A nanobody against the putative septation protein SpoVG

This site on SpoVG mixes carboxylates with leucines along a helix. A binder has to cover nonpolar surface while compensating nearby charges for the water they lose. All structures and binding effects described here are computed, and none is measured.

Target: MEITKIEIRPMQNEGNLKAFCSVIFDNVFIVHSVKVIEGRNGLFVAMPSRKENNGEFRDIAHPIDNSFRLSLEEQVLHRYQEEIGHSHNGLSAHIITEDVKI

Starting nanobody: QVQLQESGGGLVQAGGSLRLSCAASGNISDFLSLGWYRQAPGKEREFVAGIRGDTTAYADSVKGRFTISRDNAKNTVYLQMNSLKPEDTAVYYCAARPRRGSQFYWGQGTQVTVSS

In silico complex, binder last:
């Protein structure tokens, strides 16, 4: 299973929710409402979820394989970084503001 | 402050092998994950392989042919590329994601050219 396209919609306001994302798999299946969230240890990717009657949230779509979970998170966060205009850190930082094309 | 430097790229015939290395100037254990991306001319940069702890991940196009590994003593990440195809021709970038923050660190890239 290959991730073939990632659409990023950055949030422009304060808060831990940084972006809504849509992820296309094998050019044939899309998952909406994937999220980039700032947690205590940095950014992570949250899958779409539903609040159940007991008040708990459960993911309605998620990776079941750890290798695929790693791949999904890395690719979504890479696309998020490109969308907000950062491509380098450390010695040669440059803000890329024209790389928004989804 | 971290610098990443790729090496081991070059020209190779189809079916051949290359091993890419990524040397880090900082402590490699300070990263949550390390990986390899590639960019062919006229295409977007794409994920190739990643490593986090003992978990590895690969793009479907390279599974079974490429192997990512790390050597903490040498502060280096490797990409062993076997059974190379012309479609693997690209600039290969080492990437590191910190345990804290949101920014990726990138190397300068190394060219891999696979001739038919």
């Amino acid at each position: 299973m290959e991730i073939t396209k990632i659409e990023i919609r950055p949030m422009q306001n304060e808060g831990n929710l940084k972006a809504f994302c849509s992820v296309i798999f094998d050019n044939v299946f899309i998952v909406h409402s994937v999220k980039v969230i700032e947690g205590r240890n940095g950014l992570f990717v949250a899958m779409p979820s539903r609040k159940e009657n007991n008040g708990e949230f459960r993911d309605i779509a998620h990776p079941i394989d750890n290798s695929f979970r790693l791949s999904l998170e890395e690719q979504v966060l890479h696309r998020y970084q490109e969308e907000i205009g950062h491509s380098h850190n450390g010695l040669s930082a440059h803000i890329i503001t024209e790389d928004v094309k989804i | 402050q971290v610098q990443l430097q790729e090496s081991g790229g070059g020209l190779v015939q189809a079916g051949g092998s290359l091993r890419l290395s990524c040397a880090a100037s900082g402590n490699i254990s300070d990263f949550l994950s390390l990986g390899w991306y590639r960019q062919a001319p006229g295409k977007e940069r794409e994920f190739v392989a990643g490593i986090r702890g003992d978990t590895t991940a690969y793009a479907d196009s390279v599974k079974g042919r490429f192997t990512i590994s790390r050597d903490n003593a040498k502060n280096t990440v490797y990409l062993q590329m076997n059974s190379l195809k012309p479609e693997d021709t690209a600039v290969y970038y080492c990437a590191a994601r910190p345990r804290r923050g949101s920014q990726f660190y990138w190397g300068q890239g190394t060219q891999v050219t696979v001739s038919s």

Numbering runs sequentially along each chain, not by an antibody scheme. At the start, binder residues S33, R52 and R97 converge on the target's acidic E73/E74 pair. CDR2 lies over target N66, S67, L70 and S71, while CDR3 and the framework cover target L77, H78 and Q81. Each candidate mutates the reference, the best binder so far, and is compared with it.

1. Introducing S33R into CDR1 decreases the predicted affinity. The serine hydrogen-bonds to target E74, whereas the arginine variant has no reliable binding geometry. Although its charge suits the target, a long cation may not fit beside the arginines already there.

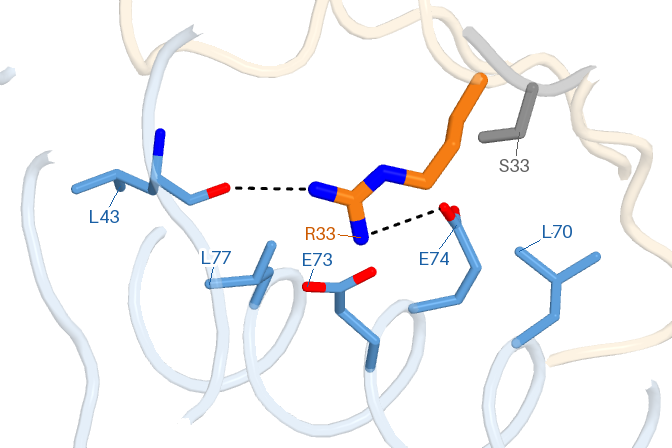
S33R beside target L70, E73 and E74, with the old side chain gray, the new one orange and target residues blue. Here and below, any dashes link polar atoms that lie close in one sampled model; the text follows the consensus of the predictions, so the two can differ.

2. My read on R52V in CDR2 is a probable loss in predicted affinity. The arginine lies against target L70 and forms salt bridges with E73 and E74. Valine has neither the reach nor the charge for this, which may explain why the variant cannot be placed with confidence.

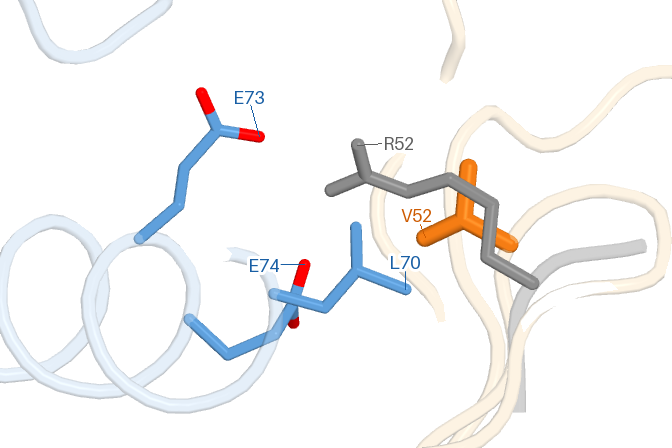
R52V with target L70, E73 and E74.

3. The modelled interaction of the A57V variant loses strength against the reference. This CDR2 alanine nestles among target S67, L70 and S71. With valine, no dependable complex emerges, suggesting little room beyond a methyl group.

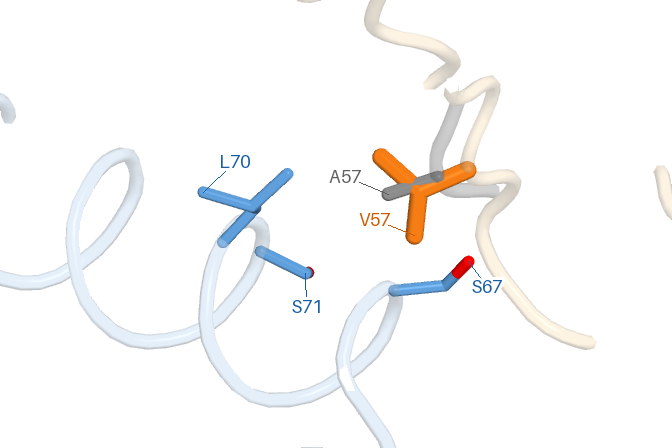
A57V with target S67, L70 and S71.

4. For the binder carrying G50S+T55L in CDR2, the computed association is strongly favored over the reference. Where glycine only grazes target L70, serine rests against it and hydrogen-bonds to E74. Leucine keeps the threonine's contacts with target N66 and L70 and extends to S67. The binder shifts, and its R45 leaves target H78. Polar pairing and nonpolar coverage may both help, but their shares cannot be separated. This candidate becomes the reference.

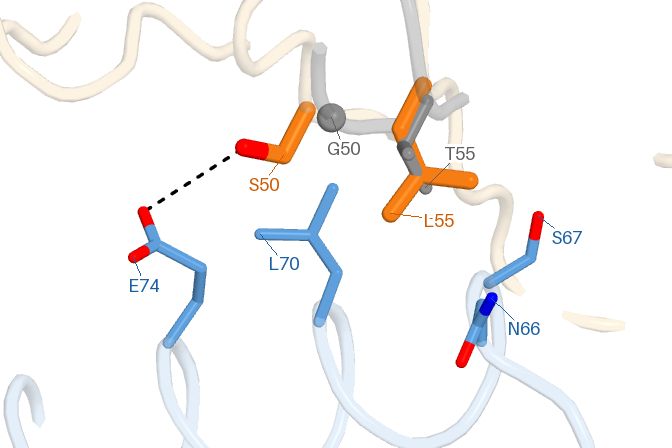
G50S+T55L with target N66, S67, L70 and E74.

5. The binder bearing R100F+F104Y in CDR3 is predicted to engage the target far less tightly than the reference. R100 only brushes target N41, while F104 covers L77, H78 and Q81 and bonds to Q81 through its backbone. The variant's placement is uncertain, so neither the lost charge nor the added hydroxyl can be singled out.

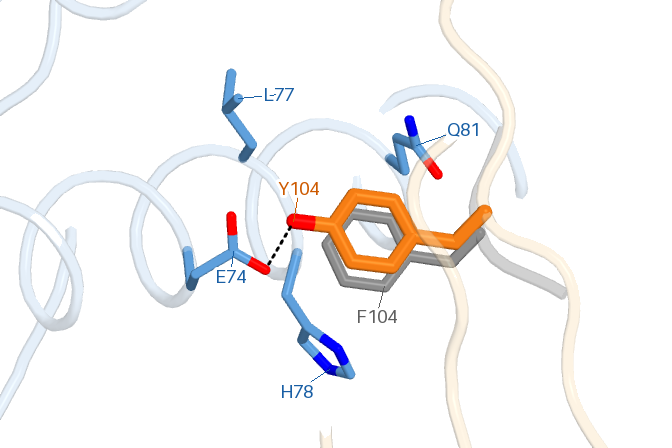
F104Y with target E74, L77, H78 and Q81.

6. With S33E+R97K, the binder likely ranks far below the reference in predicted binding. S33 hydrogen-bonds to target E74, and R97 in CDR3 pairs with E73 and E74, rests on L77 and bonds to the L43 backbone. No trustworthy arrangement is found for the variant. Glutamate could repel the acidic pair, and lysine lacks arginine's broad hydrogen-bonding head.

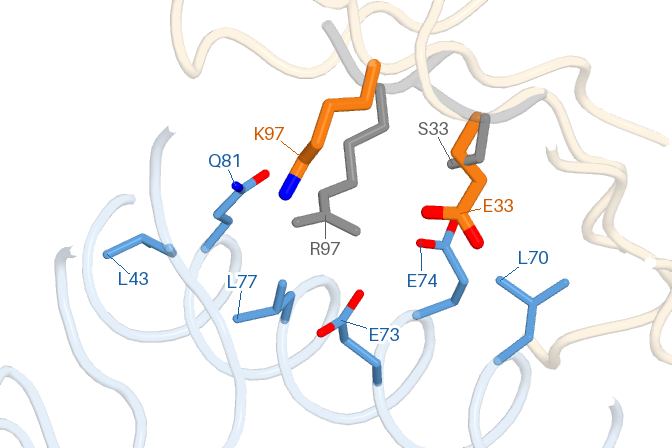
S33E+R97K overlaid on the earlier binding geometry, with target L43, E73, E74 and L77.

7. Introducing L32K into CDR1 increases the predicted affinity. Leucine has no consistent partner, and lysine only skims target L43 and E73. Such light contact explains little, though attraction to the acidic patch from a distance is plausible. K32 is carried forward.

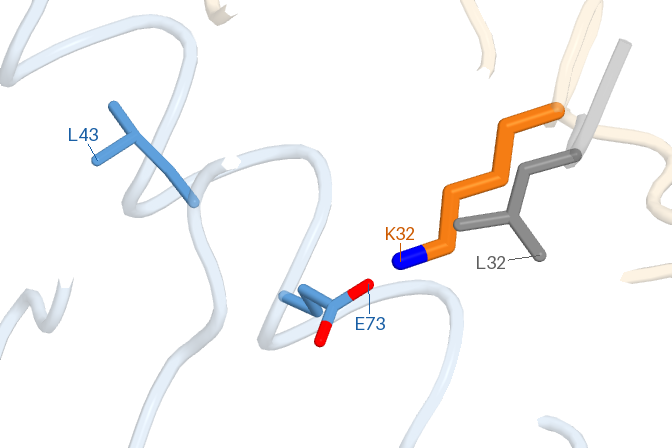
L32K with target L43 and E73.

8. I read T56D+S102F as a probable large loss in predicted affinity. In the reference, the backbones of T56 and S102 hydrogen-bond to target S67 and Q81, respectively. The variant binds in another orientation, with aspartate pairing with target R40 and phenylalanine finding no lasting partner. The new salt bridge apparently cannot make up for the original arrangement.

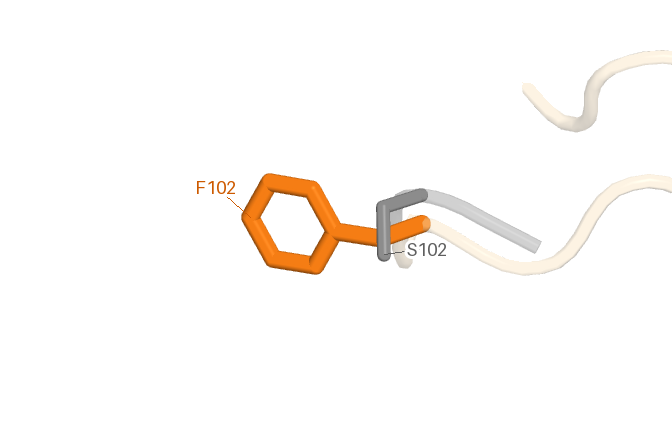
S102F, with the old binder overlaid on the new binding geometry and no target residue near enough to draw.

9. The modelled interaction of the A59K+Q103A variant gains strength over the reference. Alanine 59 in CDR2 has no regular contact, but lysine forms a salt bridge with target E2. Position 103 in CDR3 grazes target Q81 before and after. Binder D60 loses a hydrogen bond to the E2 backbone but also escapes the like charge of target D26. Better electrostatics is a reasonable inference, although neither mutation is tested alone. Both are kept.

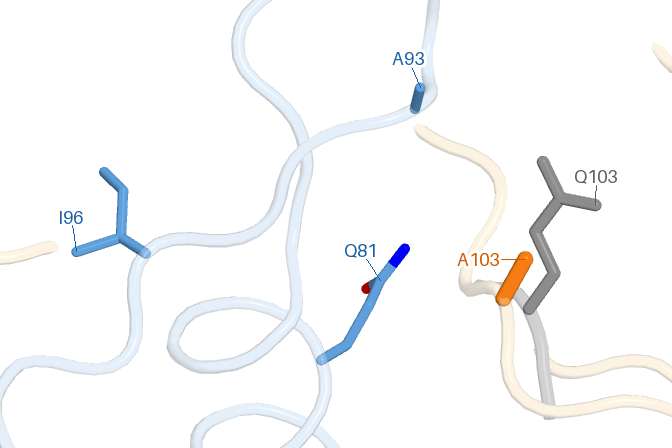
Q103A with target Q81, A93 and I96.

10. For the binder carrying A57R+F104T, the computed association is strongly disfavored relative to the reference. A57 fits against target S67, L70 and S71, and F104 spreads over L77, H78 and Q81. The variant's position is unresolved. Arginine may crowd the first site while threonine leaves the second uncovered.

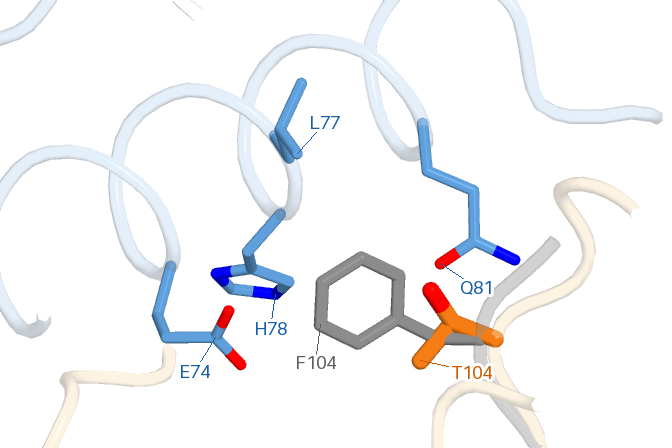
F104T overlaid on the earlier binding geometry, with target E74, L77, H78 and Q81.

11. The binder bearing R97V is expected to engage the target less tightly than the reference. Valine only grazes target E74, giving up arginine's salt bridges to E73 and E74 and its contact with L77. As the binder shifts, K32 bonds to the target's L43 backbone and S50 meets E74, while Y37 loses its bond to the E74 backbone. These adjustments seem a poor substitute for the ion pairs.

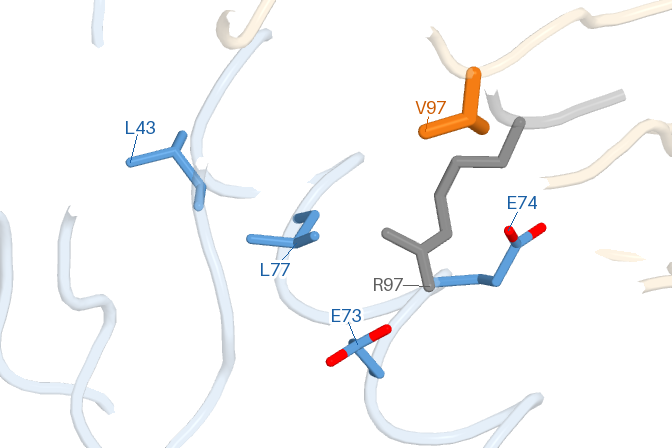
R97V with target L43, E73, E74 and L77.

12. With R97K+G101N in CDR3, the binder likely ranks far below the reference in predicted binding. Lysine still rests on target L77 but pairs with neither E73 nor E74. Glycine lightly touches target G42 and L43, whereas asparagine meets I96. The binder moves, bringing K32 into a salt bridge with target E73 and S50 against E74. Positive charge alone may be insufficient at 97, though the loss of a flexible glycine could also matter.

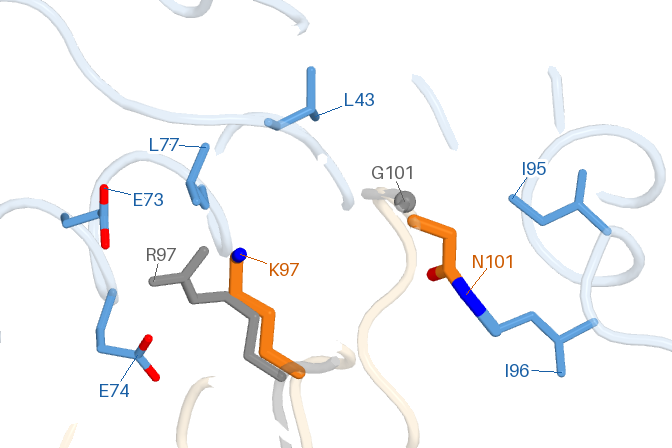
R97K+G101N with target L43, E73, E74, L77 and I96.

13. Introducing R99V into CDR3 leaves the predicted affinity essentially unchanged. Arginine skims target N41 and G42, and valine skims N41 alone. Lacking an acidic partner, this peripheral arginine appears to contribute little. The reference stays as it is.

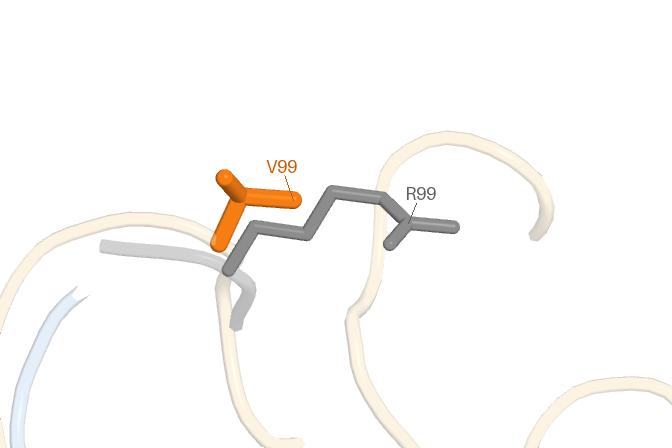
R99V, with no target residue near enough to draw.

14. My read on K59R+F104Y is a probable loss in predicted affinity. Arginine preserves lysine's salt bridge to target E2 and also leans against that residue. Tyrosine keeps target L77 and Q81 and hydrogen-bonds to E74, but loses phenylalanine's H78 contact and backbone bond to Q81. The hydroxyl may draw the ring out of position, although K59R cannot be excluded as a cause.

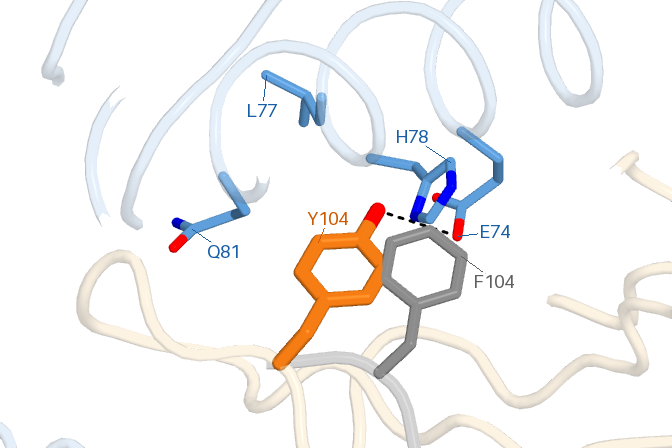
F104Y with target E74, L77, H78 and Q81.

15. The modelled interaction of the A57I variant loses a great deal of strength against the reference. Alanine's close fit with target S67, L70 and S71 gives way to an ill-defined complex. Together with the valine and arginine candidates, this points to a size limit that hydrophobicity does not overcome.

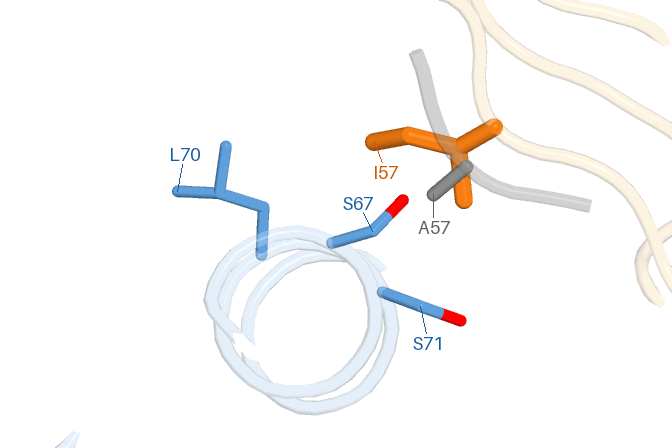
A57I with target S67, L70 and S71.

16. For the binder carrying K32F+S102N, the computed association is strongly disfavored relative to the reference. Lysine lightly touches target N41, L43 and E73, and phenylalanine only E73. Asparagine retains serine's contact with target L43 and adds a backbone bond to Q81. The contacts do not explain so large a loss, though removing the charge at 32 may contribute.

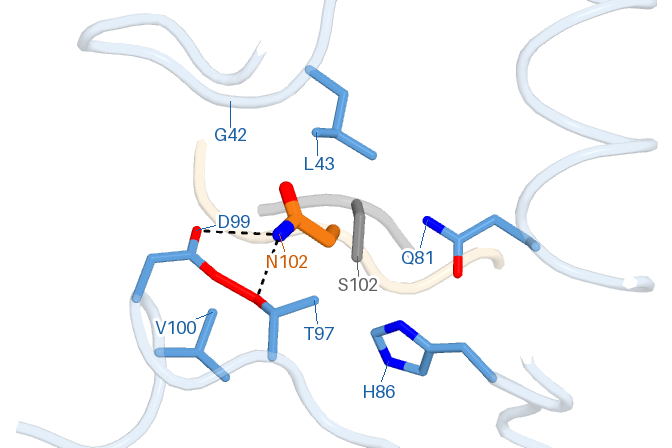
S102N with target G42, L43, Q81 and H86.

17. The binder bearing R52H is predicted to engage the target far less tightly than the reference. Histidine still lies on target L70, but the salt bridges to E73 and E74 vanish. Binder K32 picks up E73, while Y37, S50 and L55 lose contacts along the helix and D60 again nears target D26. Like valine, the short, mostly neutral histidine seems unable to serve the acidic pair.

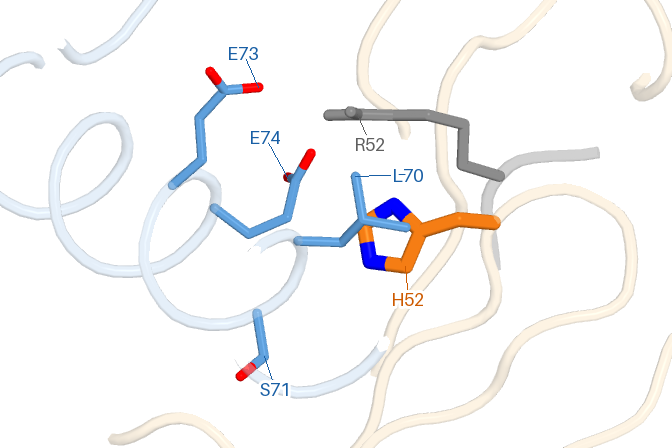
R52H with target L70, S71, E73 and E74.

18. With F104W, the binder likely ranks above the reference in predicted binding. Tryptophan keeps phenylalanine's coverage of target L77, H78 and Q81, and its backbone bonds to the H88 backbone in place of Q81. Binder S102 moves from target L43 to Y80, A103 meets H86, and S50 trades L70 for E74, while Y37 loses its bond to the E74 backbone. The larger ring plausibly seats CDR3 against the loop beyond the helix. W104 is kept.

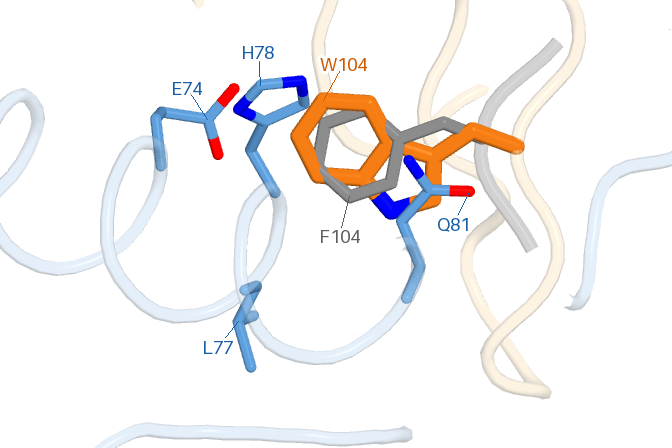
F104W with target E74, L77, H78 and Q81.

The best design overall carries L32K+G50S+T55L+A59K+Q103A+F104W. It is predicted to bind far better than the starting nanobody, with a confidently modelled interface.

Final nanobody: QVQLQESGGGLVQAGGSLRLSCAASGNISDFKSLGWYRQAPGKEREFVASIRGDLTAYKDSVKGRFTISRDNAKNTVYLQMNSLKPEDTAVYYCAARPRRGSAWYWGQGTQVTVSS

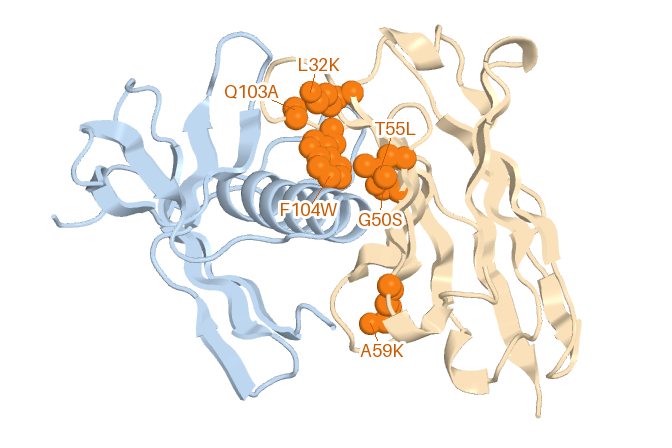
The final complex, with the target pale blue, the binder pale orange and side chains that differ from the start as orange spheres.

The predictions favor a binder that meets target E73 and E74 with arginines at 52 and 97, supported by a small hydrogen-bonding serine at 33. They also favor alanine at 57, tight against target S67, L70 and S71, and tryptophan at 104 over L77, H78 and Q81. Framework residues Y37, R45, F47 and W106 extend the coverage of the helix.

At the margins, lysine is favored at 32, near the acidic patch, while position 99 tolerates valine. S50 with L55, and K59 (facing target E2) with A103, are supported only as pairs. The predictions argue against enlarging 57, putting either charge at 33, or shortening the arginines at 52 and 97. Tyrosine and threonine at 104 and larger residues at 102 also fare poorly, though only alongside other mutations. A new salt bridge or hydrogen bond seems of little value here if it disturbs the fit along the helix.